Side-chain changes in a nanobody against a YlxR domain-containing protein

The nanobody covers a surface of loops, strands and helices on its target, a YlxR domain-containing protein from unclassified Chloroflexota. The surface mixes basic, acidic and hydrophobic side chains with exposed backbone. All structures and outcomes here are computed, with effects on binding inferred from modelled complexes rather than measured.

Target sequence: MKHIPQRTCIACREVKPKRQLIRVVYSSATRIAEVDRSGRKPGRGAYLCSASSCWGKRLSKNRLEHVLRGRIGNENWADIVRSGAELTANVEERSLEVGDLE

Starting nanobody: EVQLQASGGGFVQPGGSLRLSCAASGSLDSIFAVGWFRQAPGKEREFVSAINLFYDDASYYADSVKGRFTISRDNSKNTVYLQMNSLRAEDTATYYCAPAAFGFKASSVKYWGQGTQVTVSS

This is the structural model for those sequences.
């Protein structure tokens, strides 16, 4: 399926179908980043997996800011991390089968 | 953390219909995707259907259920439904709903809630 839109997760660097990734958009107008539920909000986007592992240790504020080409405040960062943690609760990547037990 | 509870199972004759409900303890907007999975005795838990709640309600189906099952959501009730039509004996299983990740694999689910039994029998 070579015509399926795909993007790279900024945390784990895996390539996945775009619709299975969570988009975070940076608005130059407001200088705020946010989780983008429409997938179409104007601005530079970063993409992350719909699994909890990519919203924890693998994601850093610096990496997100680099991809978005913009700095974000600590409260904005915390809001993004909280939103991703909620969206990915109870979901883990399959590659760590030992961790499937908890 | 939003929890999901499956219900609506029962006994039905072949060719019949049932609608399963997956009720969320909070807003569906806090969930990326919901998947339905089923497990027959002696078999592994297998994917049945999923809906992407985050973007556009895109719906996915296992080949064995395409054209017979329809997944949908009702935000006013914080519930995802699985409408099962033209039921067959091989659809007999315990059905579970859970948050789903990319690939819709049962192994990606950390914690399983209780399921609801569907029995299709003459």
């Amino acid at each position: 399926m070579k015509h399926i839109p795909q993007r790279t997760c900024i945390a784990c660097r895996e390539v996945k179908p775009k619709r299975q990734l969570i988009r975070v958009v940076y608005s130059s107008a407001t200088r705020i980043a946010e989780v983008d539920r429409s997938g179409r909000k104007p601005g530079r986007g970063a993409y992350l997996c719909s699994a909890s592992s990519c919203w924890g240790k693998r994601l850093s504020k610096n990496r997100l800011e680099h991809v978005l080409r913009g700095r974000i405040g600590n409260e904005n960062w915390a809001d993004i991390v909280r939103s991703g943690a909620e969206l990915t609760a109870n979901v883990e990547e399959r590659s760590l089968e030992v961790g499937d037990l908890e | 953390e939003v929890q999901l509870q499956a219900s609506g199972g029962g006994f039905v004759q072949p060719g019949g219909s049932l609608r399963l409900s997956c009720a969320a303890s909070g807003s569906l907007d806090s969930i990326f995707a919901v998947g339905w999975f089923r497990q027959a005795p002696g078999k592994e838990r297998e994917f049945v259907s999923a809906i992407n709640l985050f973007y556009d309600d895109a719906s996915y189906y296992a080949d064995s259920v395409k054209g017979r099952f329809t997944i949908s959501r009702d935000n006013s009730k914080n519930t995802v439904y699985l409408q099962m039509n033209s039921l067959r004996a091989e659809d007999t299983a315990t059905y579970y709903c859970a948050p789903a990740a990319f690939g819709f694999k049962a192994s990606s689910v950390k914690y399983w809630g209780q399921g609801t039994q569907v029995t299709v029998s003459s």

Numbering is sequential along each chain, not an antibody scheme. Every change is in the nanobody, and each variant is built on and compared with the best design so far, initially the starting sequence.

The Leu53Val variant is predicted to bind the target about as well as the start. Leu53, in CDR2, only grazes target Arg37, and the shorter valine has no consistent partner, so little appears to depend on this side chain. Nanobody Pro99 gains contact with target Asn90, but the change is not kept.

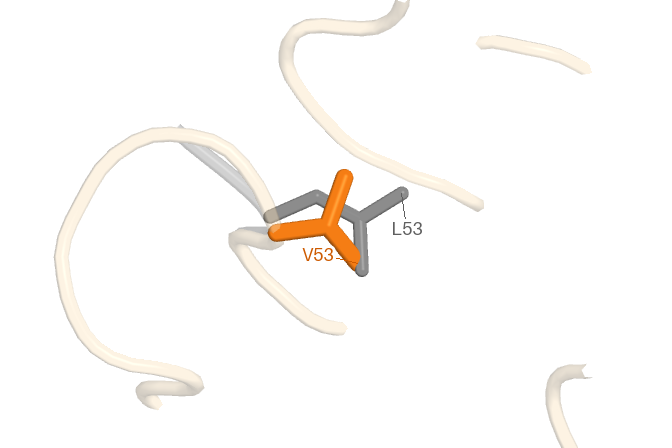
Leu53Val, with no target residue near enough to draw; close-ups show the old side chain in gray, the new in orange and target residues in blue. Here and below, any dashes link polar atoms that lie close in one sampled model; the text goes by what most predictions agree on, which may be fewer bonds.

Swapping in Phe54Leu is expected to give a much weaker binder. Phe54, in CDR2, rests against target Ile22, Val35, Asp36, Arg37 and Leu87, whereas the leucine variant cannot be placed reliably on the target. This largely hydrophobic patch probably needs the broad, flat ring.

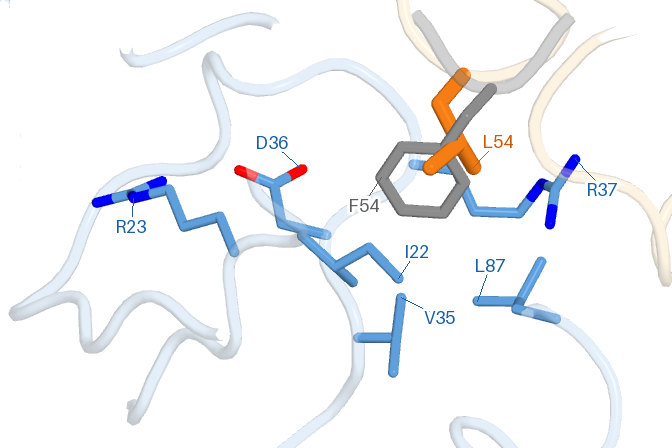
Phe54Leu with target Ile22, Val35, Asp36, Arg37 and Leu87.

Ala101Gly, in CDR3, helps predicted binding. The alanine lies against target Val91, while glycine only brushes Val91 and Ser50, and nanobody Pro99 gains contact with target Asn90. That contact also arose with Leu53Val without benefit, so the added backbone freedom of glycine may matter more. This variant becomes the best design so far.

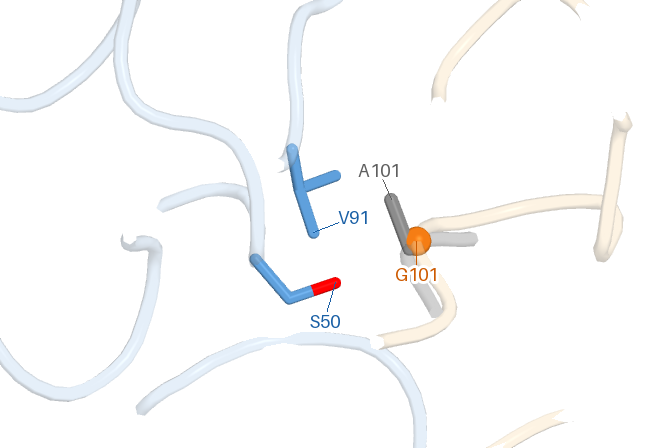
Ala101Gly with target Ser50 and Val91.

The Phe54Leu variant, now made alongside Gly101, is again predicted to be far less able to bind. The ring's contacts around target Ile22, Val35 and Leu87 give way to an uncertain complex, suggesting that the altered CDR3 cannot compensate for them.

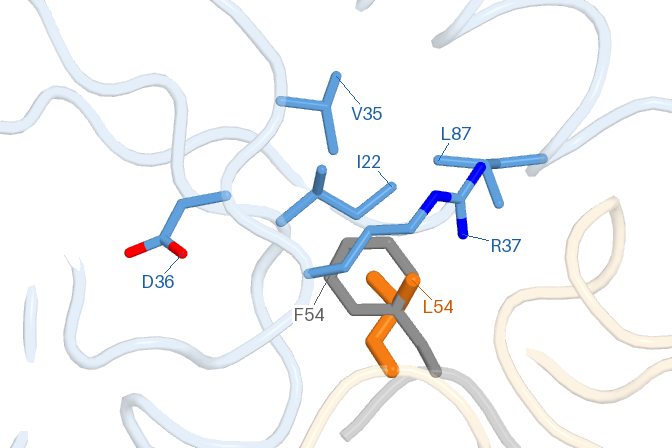
Phe54Leu with target Ile22, Val35, Asp36, Arg37 and Leu87.

Introducing Phe32Tyr in CDR1 leaves a much weaker binder in the model. Phe32 sits against target Gln20, Leu21, Ile22 and Ser50. Tyrosine retains Ile22 and Ser50, hydrogen bonds to the Arg19 backbone and makes a backbone-to-backbone bond with Leu87. However, the Gln20 and Leu21 contacts disappear, as does the bond from nanobody Asn52 to the target Arg19 backbone. The site seems closely fitted to phenylalanine, and new hydrogen bonds do not offset the disturbance.

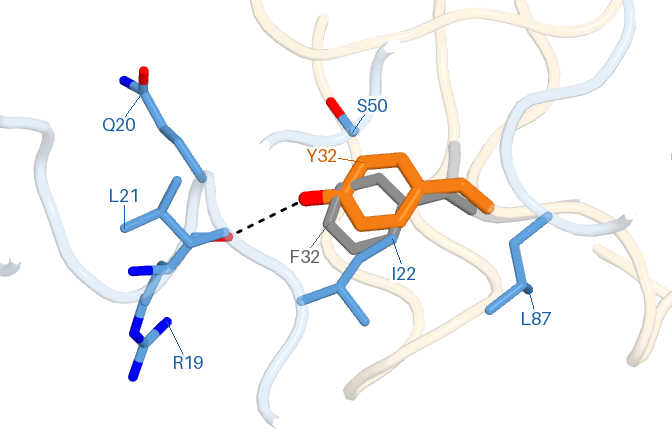
Phe32Tyr with target Arg19, Gln20, Leu21, Ile22, Ser50 and Leu87.

Phe54Arg sharply hurts predicted binding, and no dependable complex emerges. A flexible, positive side chain is probably a poor substitute for the ring among target Ile22, Val35 and Leu87, especially beside the positive Arg37.

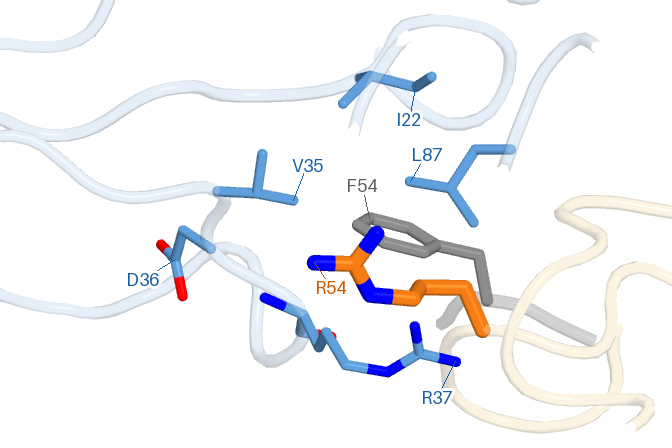
Phe54Arg laid onto the earlier design's pose, with target Ile22, Val35, Asp36, Arg37 and Leu87.

The Tyr55Asp variant is expected to be far less able to bind. Tyr55, in CDR2, lies along target Arg19, Arg37, Ser38 and Gly39 and hydrogen bonds to the backbone of Leu21 and Arg23. With aspartate, the binding position becomes uncertain. A negative charge might seem suited to the arginines, but this short side chain presumably supplies neither the ring's surface nor its reach.

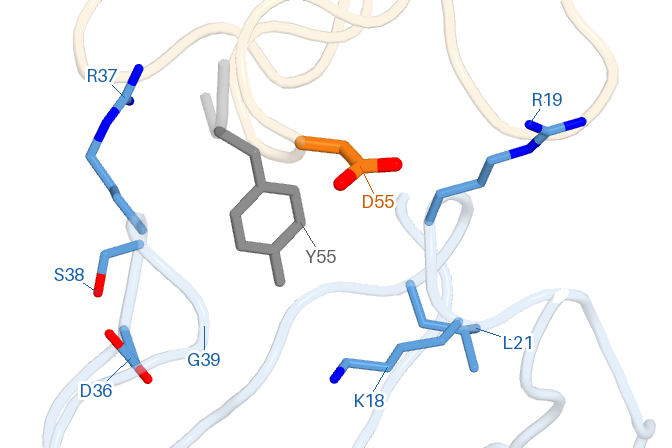
Tyr55Asp with target Arg19, Leu21, Arg37, Ser38 and Gly39.

Swapping in Tyr55Leu + Ser108Gly gives a much weaker predicted binder, with no reliable placement. Leucine lacks the ring and hydroxyl of Tyr55. Ser108, in CDR3, had bonded to the backbone of target Glu92 through both its own backbone and its side chain, and glycine removes that side chain. Either change could be responsible.

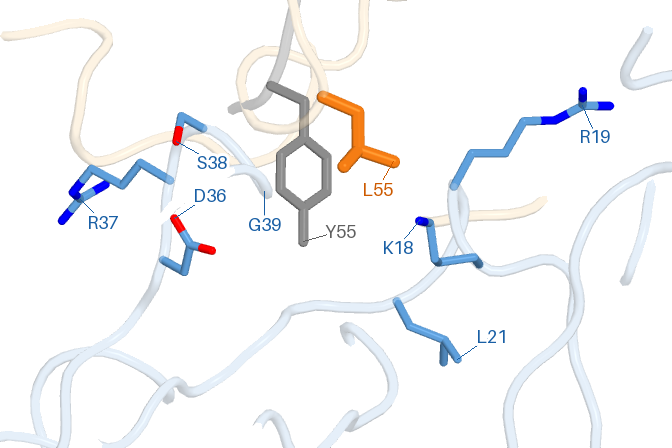
Tyr55Leu with target Arg19, Leu21, Arg37, Ser38 and Gly39.

Ala100Phe, in CDR3, greatly hurts modelled binding. The alanine lightly touches target Ser50 and Val91, whereas phenylalanine meets Val98. Nanobody Phe104 gains target Glu93 and Arg94, and nanobody Tyr60 gains target Leu101. Meanwhile, nanobody Phe102 loses target Lys16, Ser108 loses its side-chain bond to target Glu92, and Lys110 loses its bond to target Ser52. The bulky ring appears to force a less favorable arrangement.

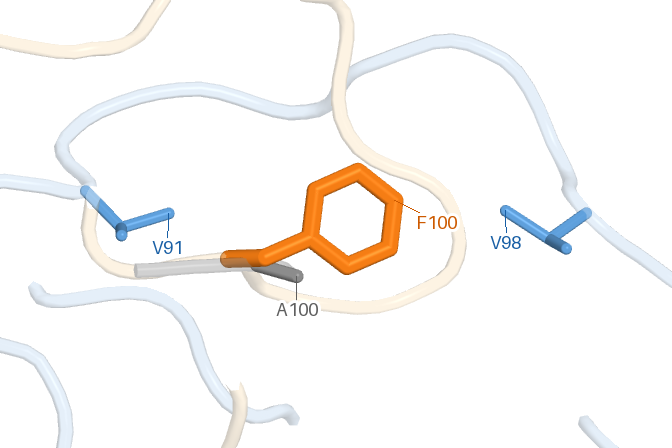
Ala100Phe with target Val91 and Val98.

The Ser30Phe variant is predicted to be less able to bind. Ser30, in CDR1, touches target Glu86 and hydrogen bonds to it, while phenylalanine keeps only the touch. Although nanobody Tyr55 gains contact with target Leu21, the acidic Glu86 probably prefers a hydroxyl to a nonpolar ring.

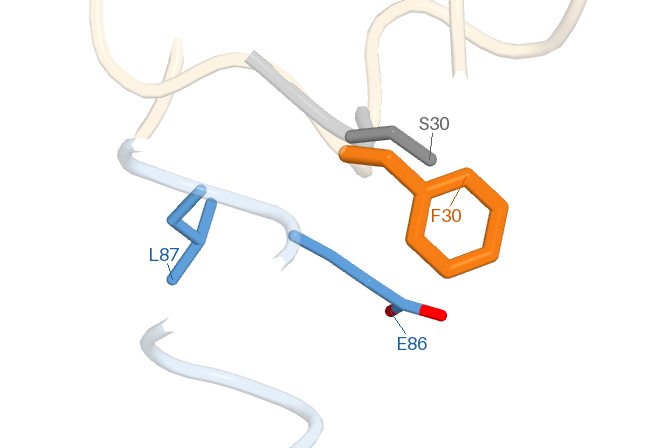
Ser30Phe with target Glu86 and Leu87.

Introducing Phe102His in CDR3 is expected to leave an about equally good binder. Phenylalanine contacts target Lys16, Pro17 and Gln20. Histidine gives up Pro17, keeps the others and hydrogen bonds to Lys16, plausibly an even trade on this polar patch. Phe102 stays.

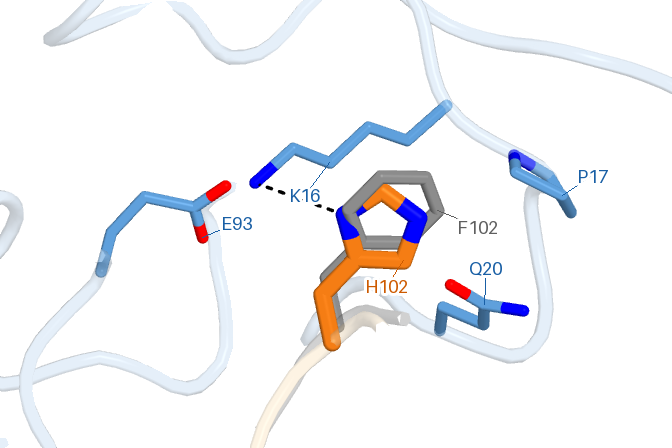
Phe102His with target Lys16, Pro17, Gln20 and Glu93.

Phe32Thr severely hurts predicted binding and leaves the complex poorly defined. Threonine is probably too short to span target Gln20, Leu21, Ile22 and Ser50 as the ring does. Together with the tyrosine result, this suggests a need for both the size and the nonpolar character of phenylalanine.

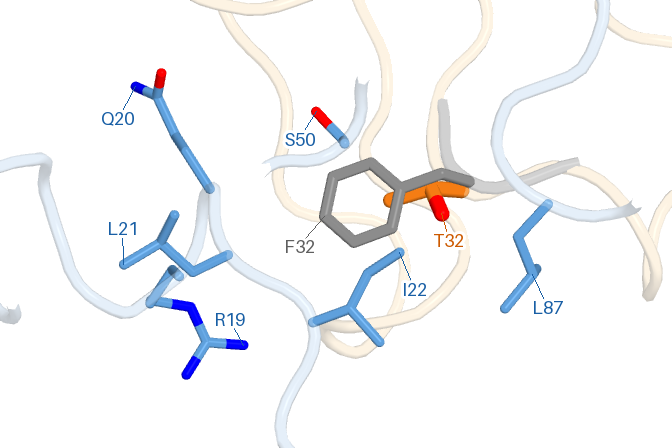
Phe32Thr laid onto the earlier design's pose, with target Gln20, Leu21, Ile22 and Ser50.

The Phe32Tyr + Ser108Tyr variant is predicted to be far less able to bind, and its position on the target is unresolved. It alters both the ring beside target Ile22 and the small residue bonded to target Glu92. Phe32Tyr was already very costly alone, so the effect of Ser108Tyr cannot be read from this pair.

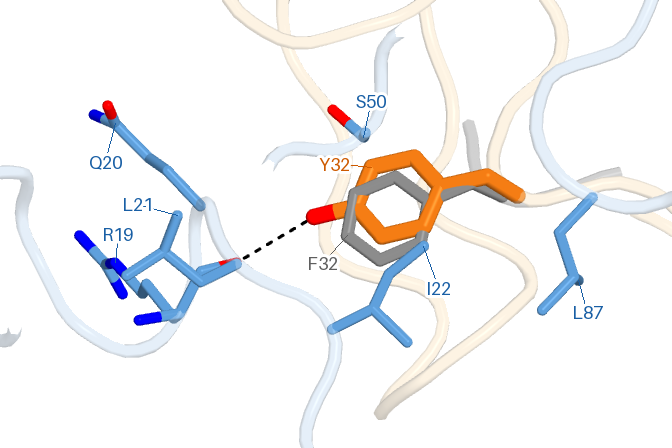
Phe32Tyr with target Gln20, Leu21, Ile22 and Ser50.

Swapping in Leu53Val + Gly103Pro gives a stronger predicted binder. Valine, like leucine, only skims target Arg37. In CDR3, proline lacks the backbone bond that Gly103 made to target Gln20 and rests against Glu93 instead. The backbone of nanobody Pro99 gains a bond to target Asn90, while that of Lys110 loses one. Contacts of nanobody Glu1 with target Ala89 and of Phe102 with target Lys16 also lapse. Proline may stiffen the loop usefully, but although Leu53Val was neutral earlier, the gain can be assigned only to the pair. Both changes enter the best design so far.

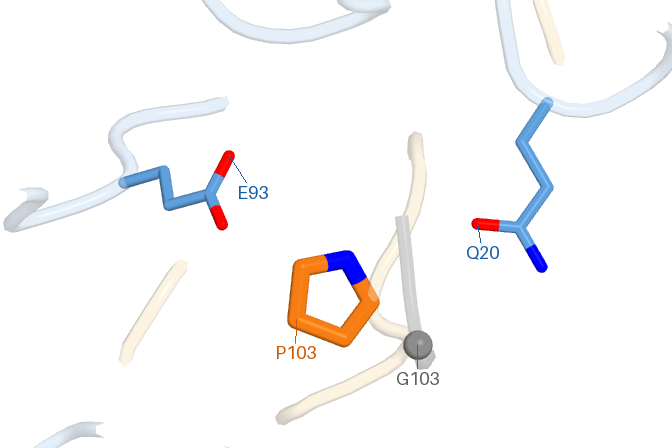
Gly103Pro with target Gln20 and Glu93.

Ile31Tyr, in CDR1, hurts predicted binding. Isoleucine makes only glancing contact with target Leu87, and tyrosine adds little beyond a brush with Arg37. The backbone bond to target Asn90 reverts from nanobody Pro99 to Lys110. This hints at a small shift of the interface, though the local contacts do not explain the loss.

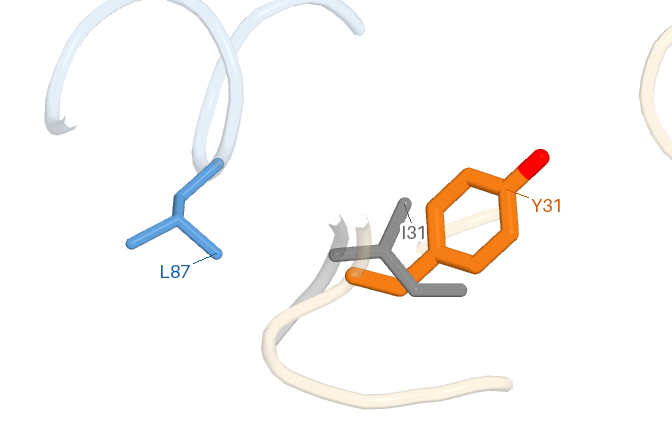
Ile31Tyr with target Leu87.

The Tyr55Phe variant is expected to be less able to bind. The ring still meets target Arg19, Arg37 and Ser38, but without the hydroxyl, the bonds to the Leu21 and Arg23 backbone are gone, along with the Gly39 contact. The loss is milder than with aspartate, suggesting that ring and hydroxyl each contribute.

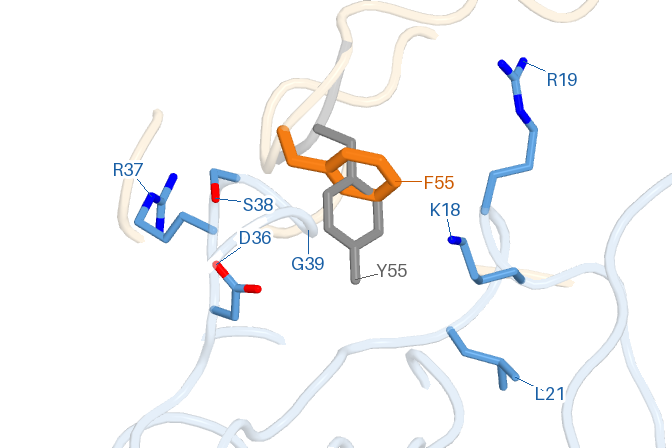
Tyr55Phe with target Arg19, Leu21, Arg37, Ser38 and Gly39.

Introducing Pro103His leaves a much weaker binder in the model. Histidine keeps proline's contact with target Glu93, hydrogen bonds to it and reaches Lys16, while nanobody Lys110 gains a salt bridge with target Glu92. Yet the bond from nanobody Pro99 to target Asn90 is lost, as is the Ser108 side-chain bond to the Glu92 backbone. Holding CDR3 in place seems to matter more than adding polar contacts.

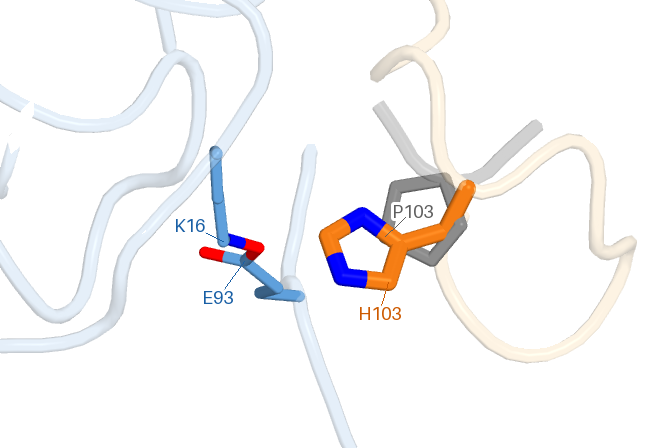
Pro103His with target Lys16 and Glu93.

Ile31Phe + Pro103Ser hurts predicted binding. Phenylalanine, like isoleucine, scarcely reaches target Leu87, and serine keeps only a faint contact with target Glu93. Nanobody Phe32 gains target Leu21, and Lys110 regains its backbone bond to target Asn90. However, nanobody Pro99, Phe102 and Ser108 lose hydrogen bonds to target Asn90, Ser50 and Glu92, respectively. A looser CDR3 would fit these losses, but the two changes cannot be separated.

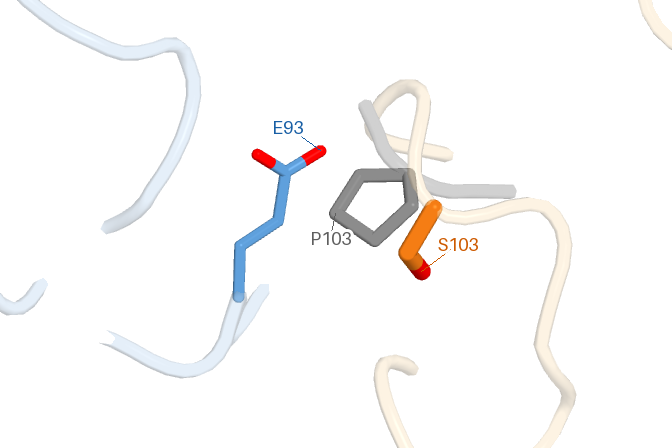
Pro103Ser with target Glu93.

The best design overall carries Leu53Val + Ala101Gly + Gly103Pro. It is predicted to bind far better than the start, with a confidently modelled interface.

Final nanobody: EVQLQASGGGFVQPGGSLRLSCAASGSLDSIFAVGWFRQAPGKEREFVSAINVFYDDASYYADSVKGRFTISRDNSKNTVYLQMNSLRAEDTATYYCAPAGFPFKASSVKYWGQGTQVTVSS

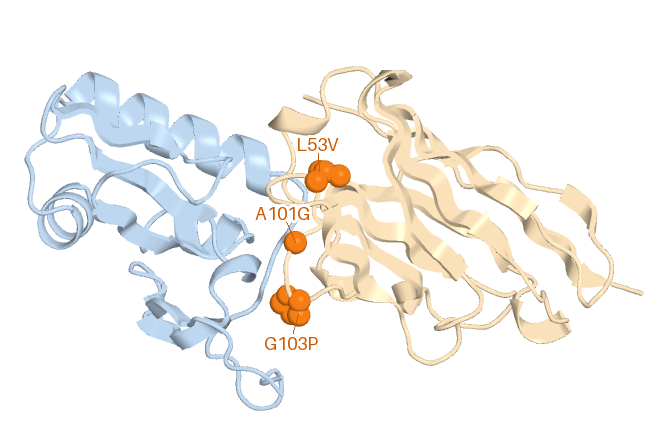
The final complex, with the target in pale blue, the nanobody in pale orange and side chains that differ from the start as orange spheres.

The predictions favor an interface carried by aromatic residues of the nanobody: phenylalanine at 32 against target Gln20, Ile22 and Ser50, phenylalanine at 54 against target Ile22, Val35 and Leu87, and tyrosine at 55, whose hydroxyl reaches the backbone of target Leu21 and Arg23. Even close substitutes fare poorly at these positions. In CDR1, a small hydrogen-bonding residue is favored at 30. Nanobody Asp29 keeps a salt bridge with target Arg37, although its importance is untested.

In CDR3, the predictions favor alanine at 100, glycine at 101 and proline at 103, the last alongside valine at 53. In this arrangement nanobody Pro99, Lys110 and Tyr111 hydrogen bond to target Asn90, and Ser108 to target Glu92, largely through backbone atoms. Position 102 accepts phenylalanine or histidine. The predictions argue against bulky rings at 30, 31 and 100, and against new polar contacts that come at the expense of the existing aromatic fit or the hydrogen bonds holding CDR3.